The binder covered a largely nonpolar surface of 3-deoxy-manno-octulosonate cytidylyltransferase, formed by a β-strand, the helices on either side and their connecting loops. The starting design was an 85-residue minibinder, and all substitutions were made in this chain. Structures and effects on binding were computed, not measured.

Target sequence: MSFTVIIPARFASSRLPGKPLAEIAGKPMIQHVFEKAKQSGANRVIVATDNEKVAAVAQGFGAEVCMTSEQHNSGTERLAEVVAKLAMPDDEIIVNIQGDEPLIPPVIVRQVAEI

Starting binder: MPKYKILPLGNVRLKGGIYADAYLVVNKETGKAWLVLFNERSKEVIAQEIPLPQEYKNLPDSEWVTVDDLPEDVKKAIKKWIRSQ

The predicted pose of the binder on its target:
Amino acid sequence: MSFTVIIPARFASSRLPGKPLAEIAGKPMIQHVFEKAKQSGANRVIVATDNEKVAAVAQGFGAEVCMTSEQHNSGTERLAEVVAKLAMPDDEIIVNIQGDEPLIPPVIVRQVAEI
Amino acid sequence: MPKYKILPLGNVRLKGGIYADAYLVVNKETGKAWLVLFNERSKEVIAQEIPLPQEYKNLPDSEWVTVDDLPEDVKKAIKKWIRSQ
């Protein structure tokens, strides 16, 4: 099973601006999510952000980054932008998990991809 | 009686270009948990019973929503699935 995880990470989130960069145990929240996505067995893990500071932090911990528009109204719209910009194959399975979900179990990410 | 609690998990693009929203649905009375995918185009669900992940066993109540909190199309589909259980 091959799947890609996309982690949308906006600076101006609807819950708390800057939240993906807030530190938990000395790491940015988005880094915790990235590590969980890697642990899920994803073939590729991409941080999708509209913000250069978030991009720089993500690149600093080794994540592939895709810059996206800040004007999306849904996760599906942001996911579609990443797919188009990276020319991802139509048959690729993609799991989209939020950058502010640091407790996401890796097994759940894999199970969503495999259902 | 709202005996179910629900955690939105994000969304997915499945094979064939099918977009779905993912939810964890838990029966609070039995502890049974399901991974439920809502197909955005067909408005139908598929569900797989799973062990409740350890990471979620002590998640505060404020992180969970009820069936009535879900978007109307999702709410209708999940209620239908619950009744079929």

## Pro53Lys

Pro53, in a binder loop, rested against target Pro105 and Ile108. With lysine there, predicted binding was unchanged, and the starting design remained the running best. Lys53 touched target Val107 instead, while binder Tyr56 gained Val107 and Ile108, perhaps compensating for the proline.

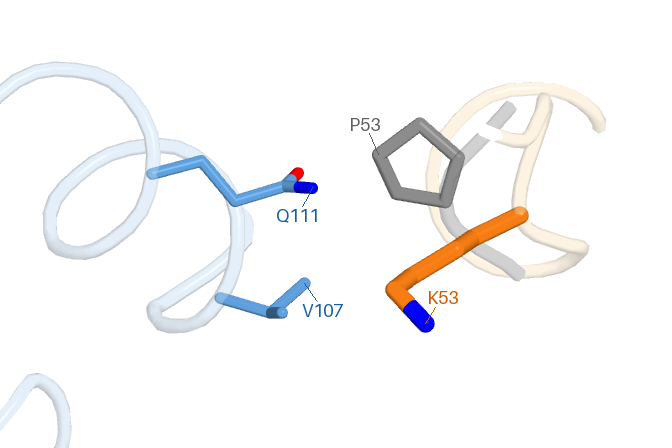
Pro53Lys (old side chain gray, new orange) near target Val107 and Gln111 (blue), with the old binder laid onto the new pose. Each close-up shows one of several predicted models, with close polar atoms joined by dashes; the text goes by what most predictions agree on, which may be fewer bonds.

## Arg13Ile and Lys15Trp

In the binder's second strand, Arg13 paired its backbone with target Ile94, packed against Val83, Asp90 and Ile94, and hydrogen-bonded to the Pro89 and Glu92 backbone. Binder Lys15 touched target Ile93. Predicted affinity was far lower, and no reliable complex emerged. Isoleucine cannot make arginine's side-chain hydrogen bonds, but the tryptophan may also have contributed.

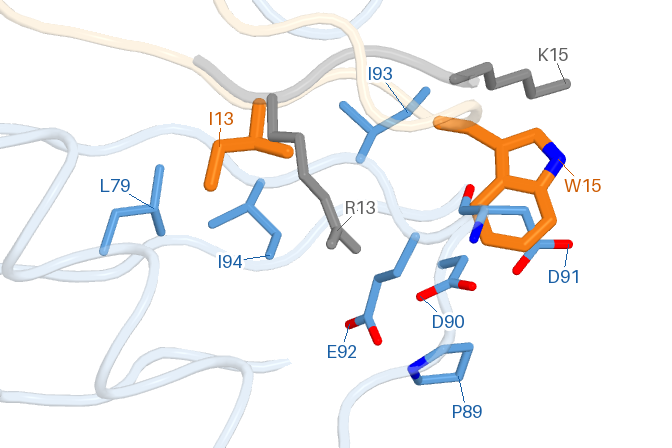
Arg13Ile and Lys15Trp laid onto the earlier pose, near target Pro89, Asp90, Glu92, Ile93 and Ile94.

## Tyr19Gln

Tyr19, in the binder's third strand, lay against target Thr76 and Leu79. Glutamine was predicted to be deleterious. It only grazed these residues, and binder Asn11 lost its hydrogen bond to target Thr76. A flexible amide probably covered this helix less well than an aromatic ring.

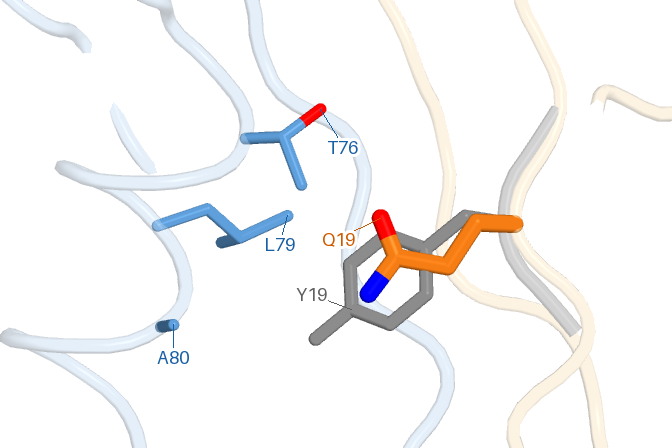
Tyr19Gln beside target Thr76, Leu79 and Ala80.

## Leu14Val and Tyr56Phe

Binder Leu14, in the second strand, brushed target Ile93 and Val112, while loop residue Tyr56 contacted target Pro105. Together the substitutions reduced predicted binding. Phe56 kept its contact, but Val14 no longer reached Val112, and binder Leu9 and Leu35 lost target Ile108 and Ile115, respectively. Packing may have loosened, though neither substitution was isolated.

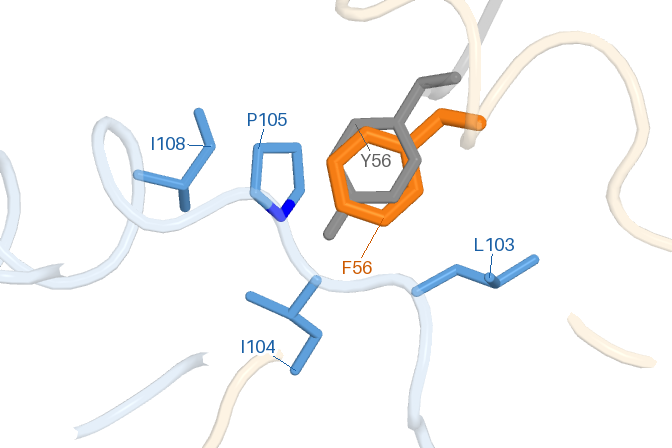
Tyr56Phe near target Leu103, Ile104, Pro105 and Ile108.

## Tyr19Ile and Leu35Gln

Binder Tyr19 covered target Thr76 and Leu79, and Leu35, in the fourth strand, sat against target Gln111, Val112 and Ile115. Predicted binding fell sharply, leaving no dependable pose. Two separate packing sites had changed at once, so this variant could not apportion the loss.

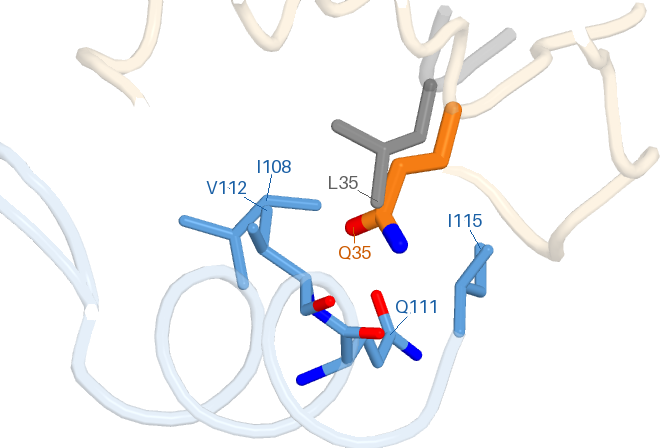
Leu35Gln with target Ile108, Gln111, Val112 and Ile115.

## Asn11Ser and Tyr56Phe

Asn11, in the binder's second strand, hydrogen-bonded to target Thr76 and Asn96 and both packed and paired backbones with Asn96. Binder Tyr56 touched target Pro105. Predicted affinity was lower. Ser11 kept the bonds to Asn96 but lost the packing and the Thr76 bond, while Phe56 stayed on Pro105. Serine may have offered too little surface, although Tyr56Phe could not be excluded as the cause.

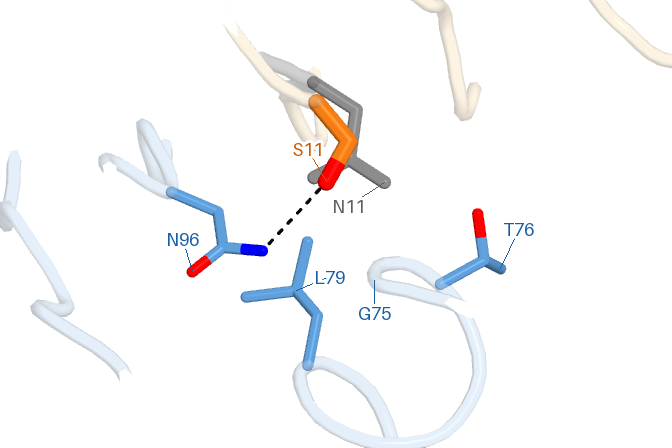
Asn11Ser near target Gly75, Thr76, Leu79 and Asn96.

## Leu37Phe

Leu37, in the binder's fourth strand, contacted target Ile115. Phenylalanine reduced predicted binding. The ring also reached target Val112, and binder Arg13 gained a salt bridge to target Asp90, but binder Ala22, Ile46 and Pro53 each lost packing. The added bulk may have displaced neighboring parts of the interface.

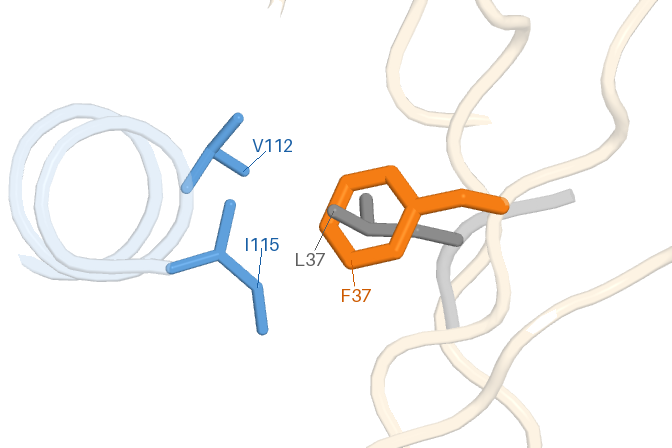
Leu37Phe against target Val112 and Ile115.

## Leu35Gln

Binder Leu35, which packed against target Gln111, Val112 and Ile115, was next replaced alone. The substitution was predicted to be strongly deleterious, and the complex could not be modelled with confidence. It was thus sufficient to account for the loss seen with Tyr19Ile, probably because an amide is poorly suited to burial against valine and isoleucine.

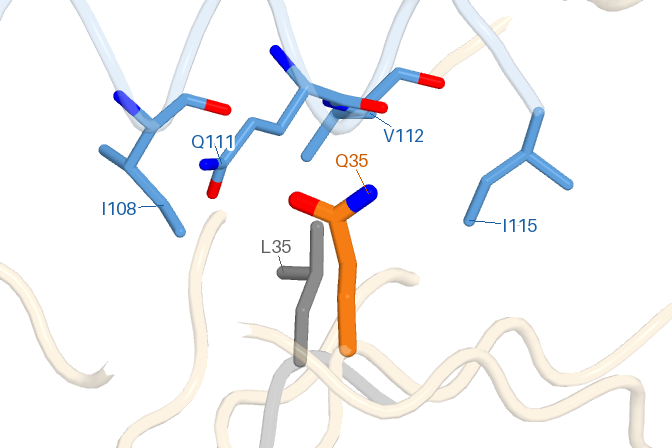
Leu35Gln facing target Ile108, Gln111, Val112 and Ile115.

## Tyr19Trp

Binder Tyr19, on target Thr76 and Leu79, was enlarged to tryptophan. This was predicted to be neutral and was not carried forward. Trp19 retained Leu79, although its own Thr76 contact and binder Asn11's bond to that residue disappeared. Comparison with glutamine suggested that covering Leu79 mattered more than contacting Thr76.

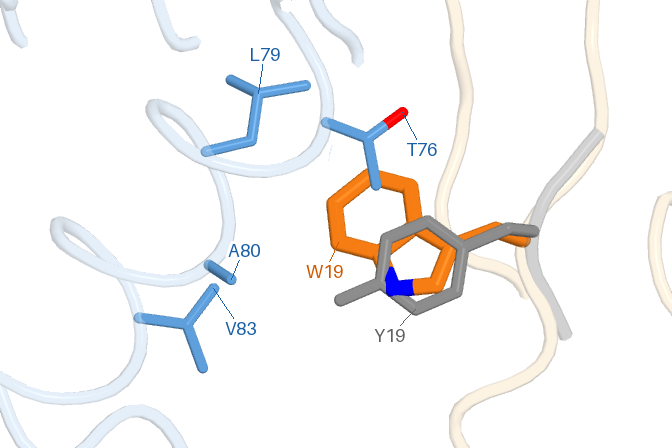
Tyr19Trp beside target Thr76, Leu79, Ala80 and Val83.

## Ala47Phe

Ala47, in the binder's fifth strand, made only glancing contact with target Ile115. Predicted affinity was lower with phenylalanine. The ring found no stable partner on the target, and the contacts did not clearly explain the decline.

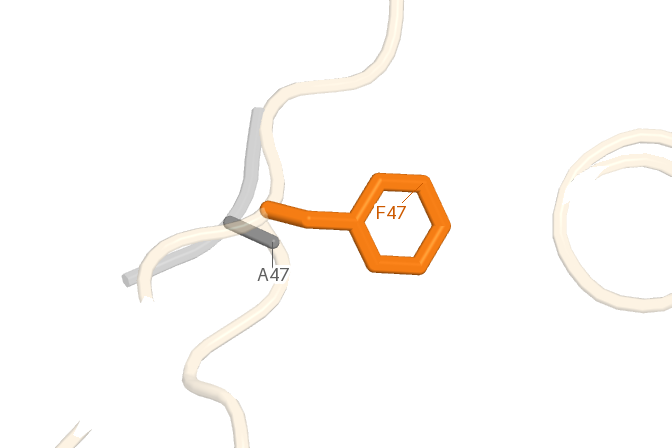
Ala47Phe, with no target residue close enough to be drawn.

## Leu14Tyr and Leu59Phe

Binder Leu14 skimmed target Ile93 and Val112, and loop residue Leu59 scarcely reached target Leu103. Predicted binding was improved, and this variant became the running best. Tyr14 packed against target Ile93 and Ile115 and hydrogen-bonded to the Val112 backbone, while Phe59 settled on Leu103. Larger rings plausibly closed gaps left by the leucines, but their contributions were not separated.

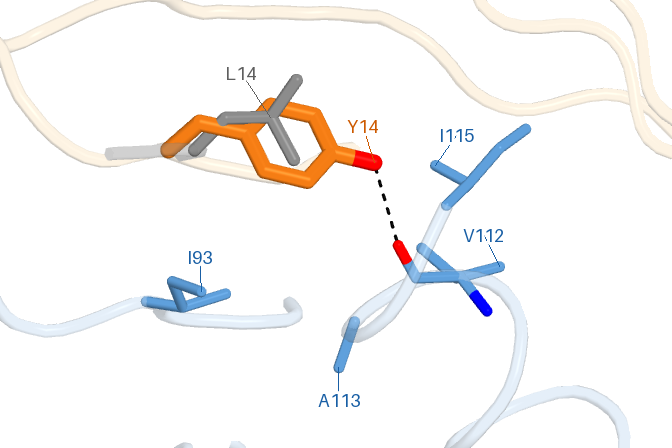
Leu14Tyr among target Ile93, Val112, Ala113 and Ile115.

## Arg13Leu

Binder Arg13 extended from target Ile94 to Val83 and the Pro89–Glu92 loop. Leucine caused a large drop in predicted affinity. It kept the backbone pairing and packing with Ile94 but nothing else. As the isoleucine variant had hinted, a shorter nonpolar side chain apparently could not replace arginine's reach and hydrogen bonding.

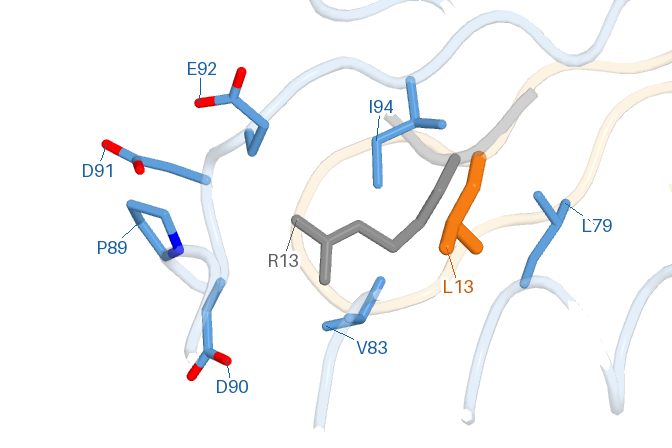
Arg13Leu near target Val83, Pro89, Asp90, Glu92 and Ile94.

## Asn11Val

Binder Asn11, whose side chain hydrogen-bonded to target Thr76 and Asn96, was changed to valine. This was predicted to be beneficial and joined the running best. Val11 kept the backbone pairing with Asn96 and packed against target Gly75 and Leu79. Elsewhere, binder Ile50 gained target Gln111, while Tyr14 lost its Ile93 packing and Val112 bond. The amide's bonds were evidently dispensable, and valine probably supplied nonpolar surface and a strand preference that serine lacked.

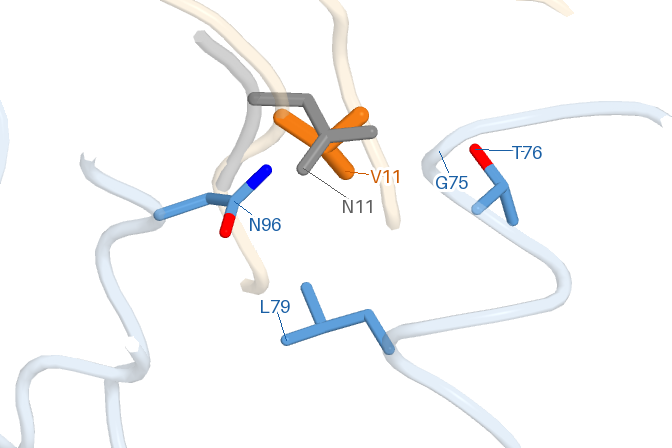
Asn11Val beside target Gly75, Thr76, Leu79 and Asn96.

## Leu35Tyr and Pro53Leu

In the running best, binder Leu35 contacted target Ile108, Gln111 and Val112, and Pro53 contacted target Pro105, Val107 and Ile108. Predicted binding was greatly reduced. Tyr35 gained Ile115 and a hydrogen bond to Gln111, but both positions lost Ile108, and Leu53 kept only Val107. Tyrosine may have been too large for the site, although the loop substitution could also have been responsible.

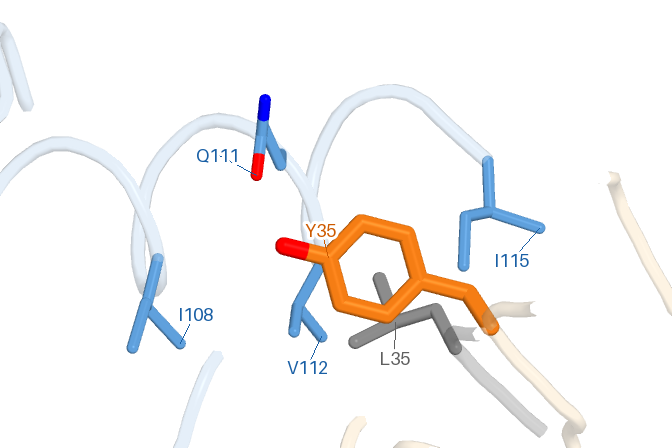
Leu35Tyr against target Ile108, Gln111, Val112 and Ile115.

## Ile50Arg

Ile50, in a binder loop, leaned on target Gln111. Arginine lowered predicted affinity. It made the same contact and formed no salt bridge with nearby target Glu114, so the contacts left the loss unexplained.

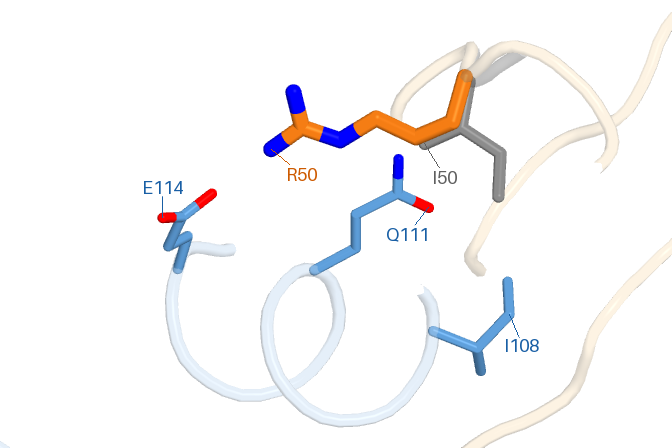
Ile50Arg near target Ile108, Gln111 and Glu114.

## Ala22Arg and Phe59Met

Binder Ala22, in the third strand, and Phe59 now only lightly touched target Val112 and Leu103, respectively. The pair was predicted to be deleterious. Arg22 hydrogen-bonded to the backbone of target Asn96 and Ile108, Met59 made no lasting contact, and binder Leu9, Ile50 and Pro53 lost packing. Burying a long charged side chain may have cost more than its bonds returned, but Phe59Met confounded this reading.

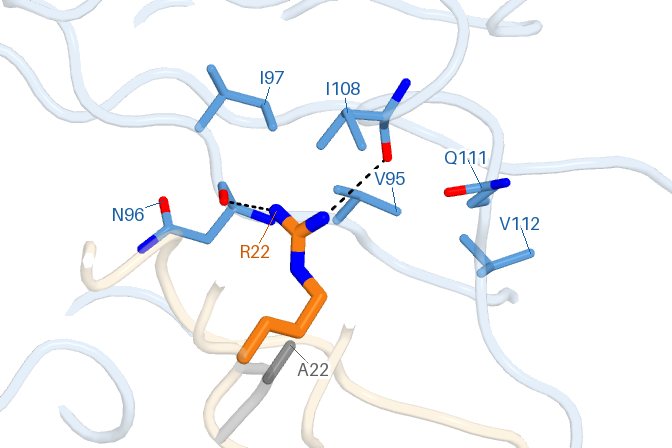
Ala22Arg among target Val95, Asn96, Ile108 and Val112.

## Val12Ser

Val12, in the binder's second strand, packed against target Val95 and Val112. With serine, predicted affinity was much higher, giving a new running best with a shifted pose.

Binder Ser12 took over the backbone pairing with target Asn96 from Val11, Tyr14 took over Ile94 from Arg13, and Gly10 paired with target Gln98. The strand had therefore slipped by one residue. Binder Val11 left target Gly75 and Leu79 for Ile104 and Val112, while Tyr14 moved onto Leu79 and Val83. Removing the valine probably favored this more extensive pairing, since the serine side chain made no notable contact itself.

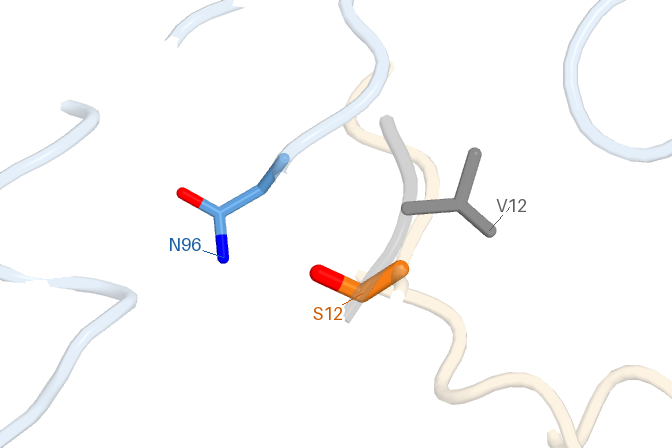
Val12Ser beside target Asn96, with the old binder laid onto the new pose.

## Tyr56Leu

Binder Tyr56 still rested on target Pro105. Leucine left predicted binding essentially unchanged, and tyrosine was retained. Leu56 touched both Pro105 and target Ile108, suggesting that an aromatic ring was not required here.

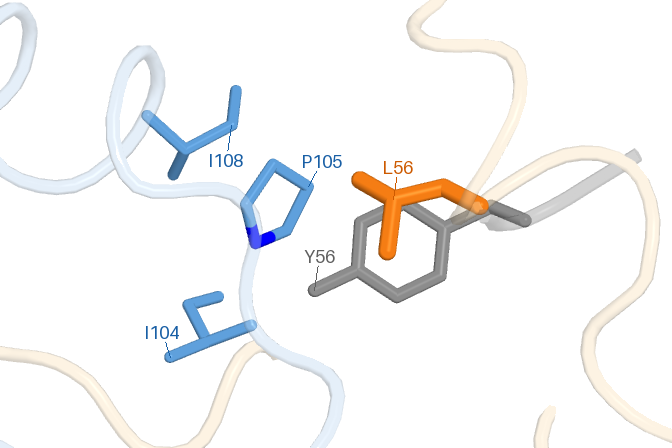
Tyr56Leu near target Ile104, Pro105 and Ile108.

## The final design and the target's preferences

The best design carried Asn11Val, Val12Ser, Leu14Tyr and Leu59Phe. Its interface was modelled with confidence, and its predicted affinity was far higher than at the start.

Final binder: MPKYKILPLGVSRYKGGIYADAYLVVNKETGKAWLVLFNERSKEVIAQEIPLPQEYKNFPDSEWVTVDDLPEDVKKAIKKWIRSQ

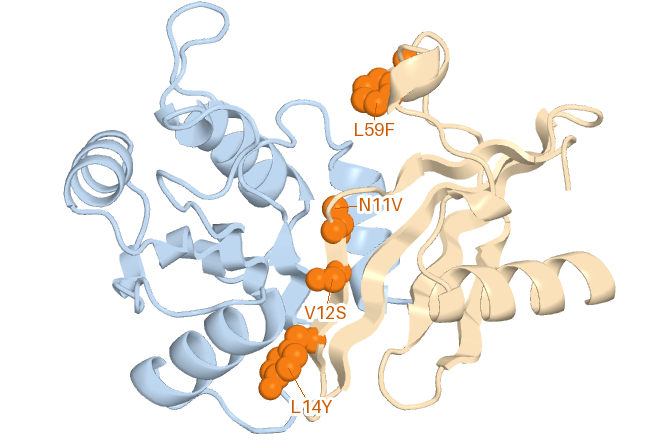
The final complex, with the target pale blue, the binder pale orange and side chains that differ from the start as orange spheres.

The predictions favored a binder strand paired along the target's strand, with the backbones of binder Gly10, Ser12, Tyr14 and Gly16 bonded to target Gln98, Asn96, Ile94 and Asp90. This register went with a small serine at position 12, a nonpolar valine at 11 and a tyrosine at 14. Binder Arg13 finally packed against target Ile93 and hydrogen-bonded to the backbone of Val112, Ala113 and Ile115, although arginine's advantage over nonpolar replacements was tested only in the earlier register.

Around the strand, the models favored an aromatic residue at binder position 19 over target Leu79, and leucines at 35 and 37 against target Val112 and Ile115. Binder Phe59 covered target Leu103, while positions 53 and 56 tolerated some variation. The predictions argued against glutamine at 19 or 35, phenylalanine at 37 or 47 and arginine at 50, and, less certainly, against tyrosine at 35 and arginine at 22.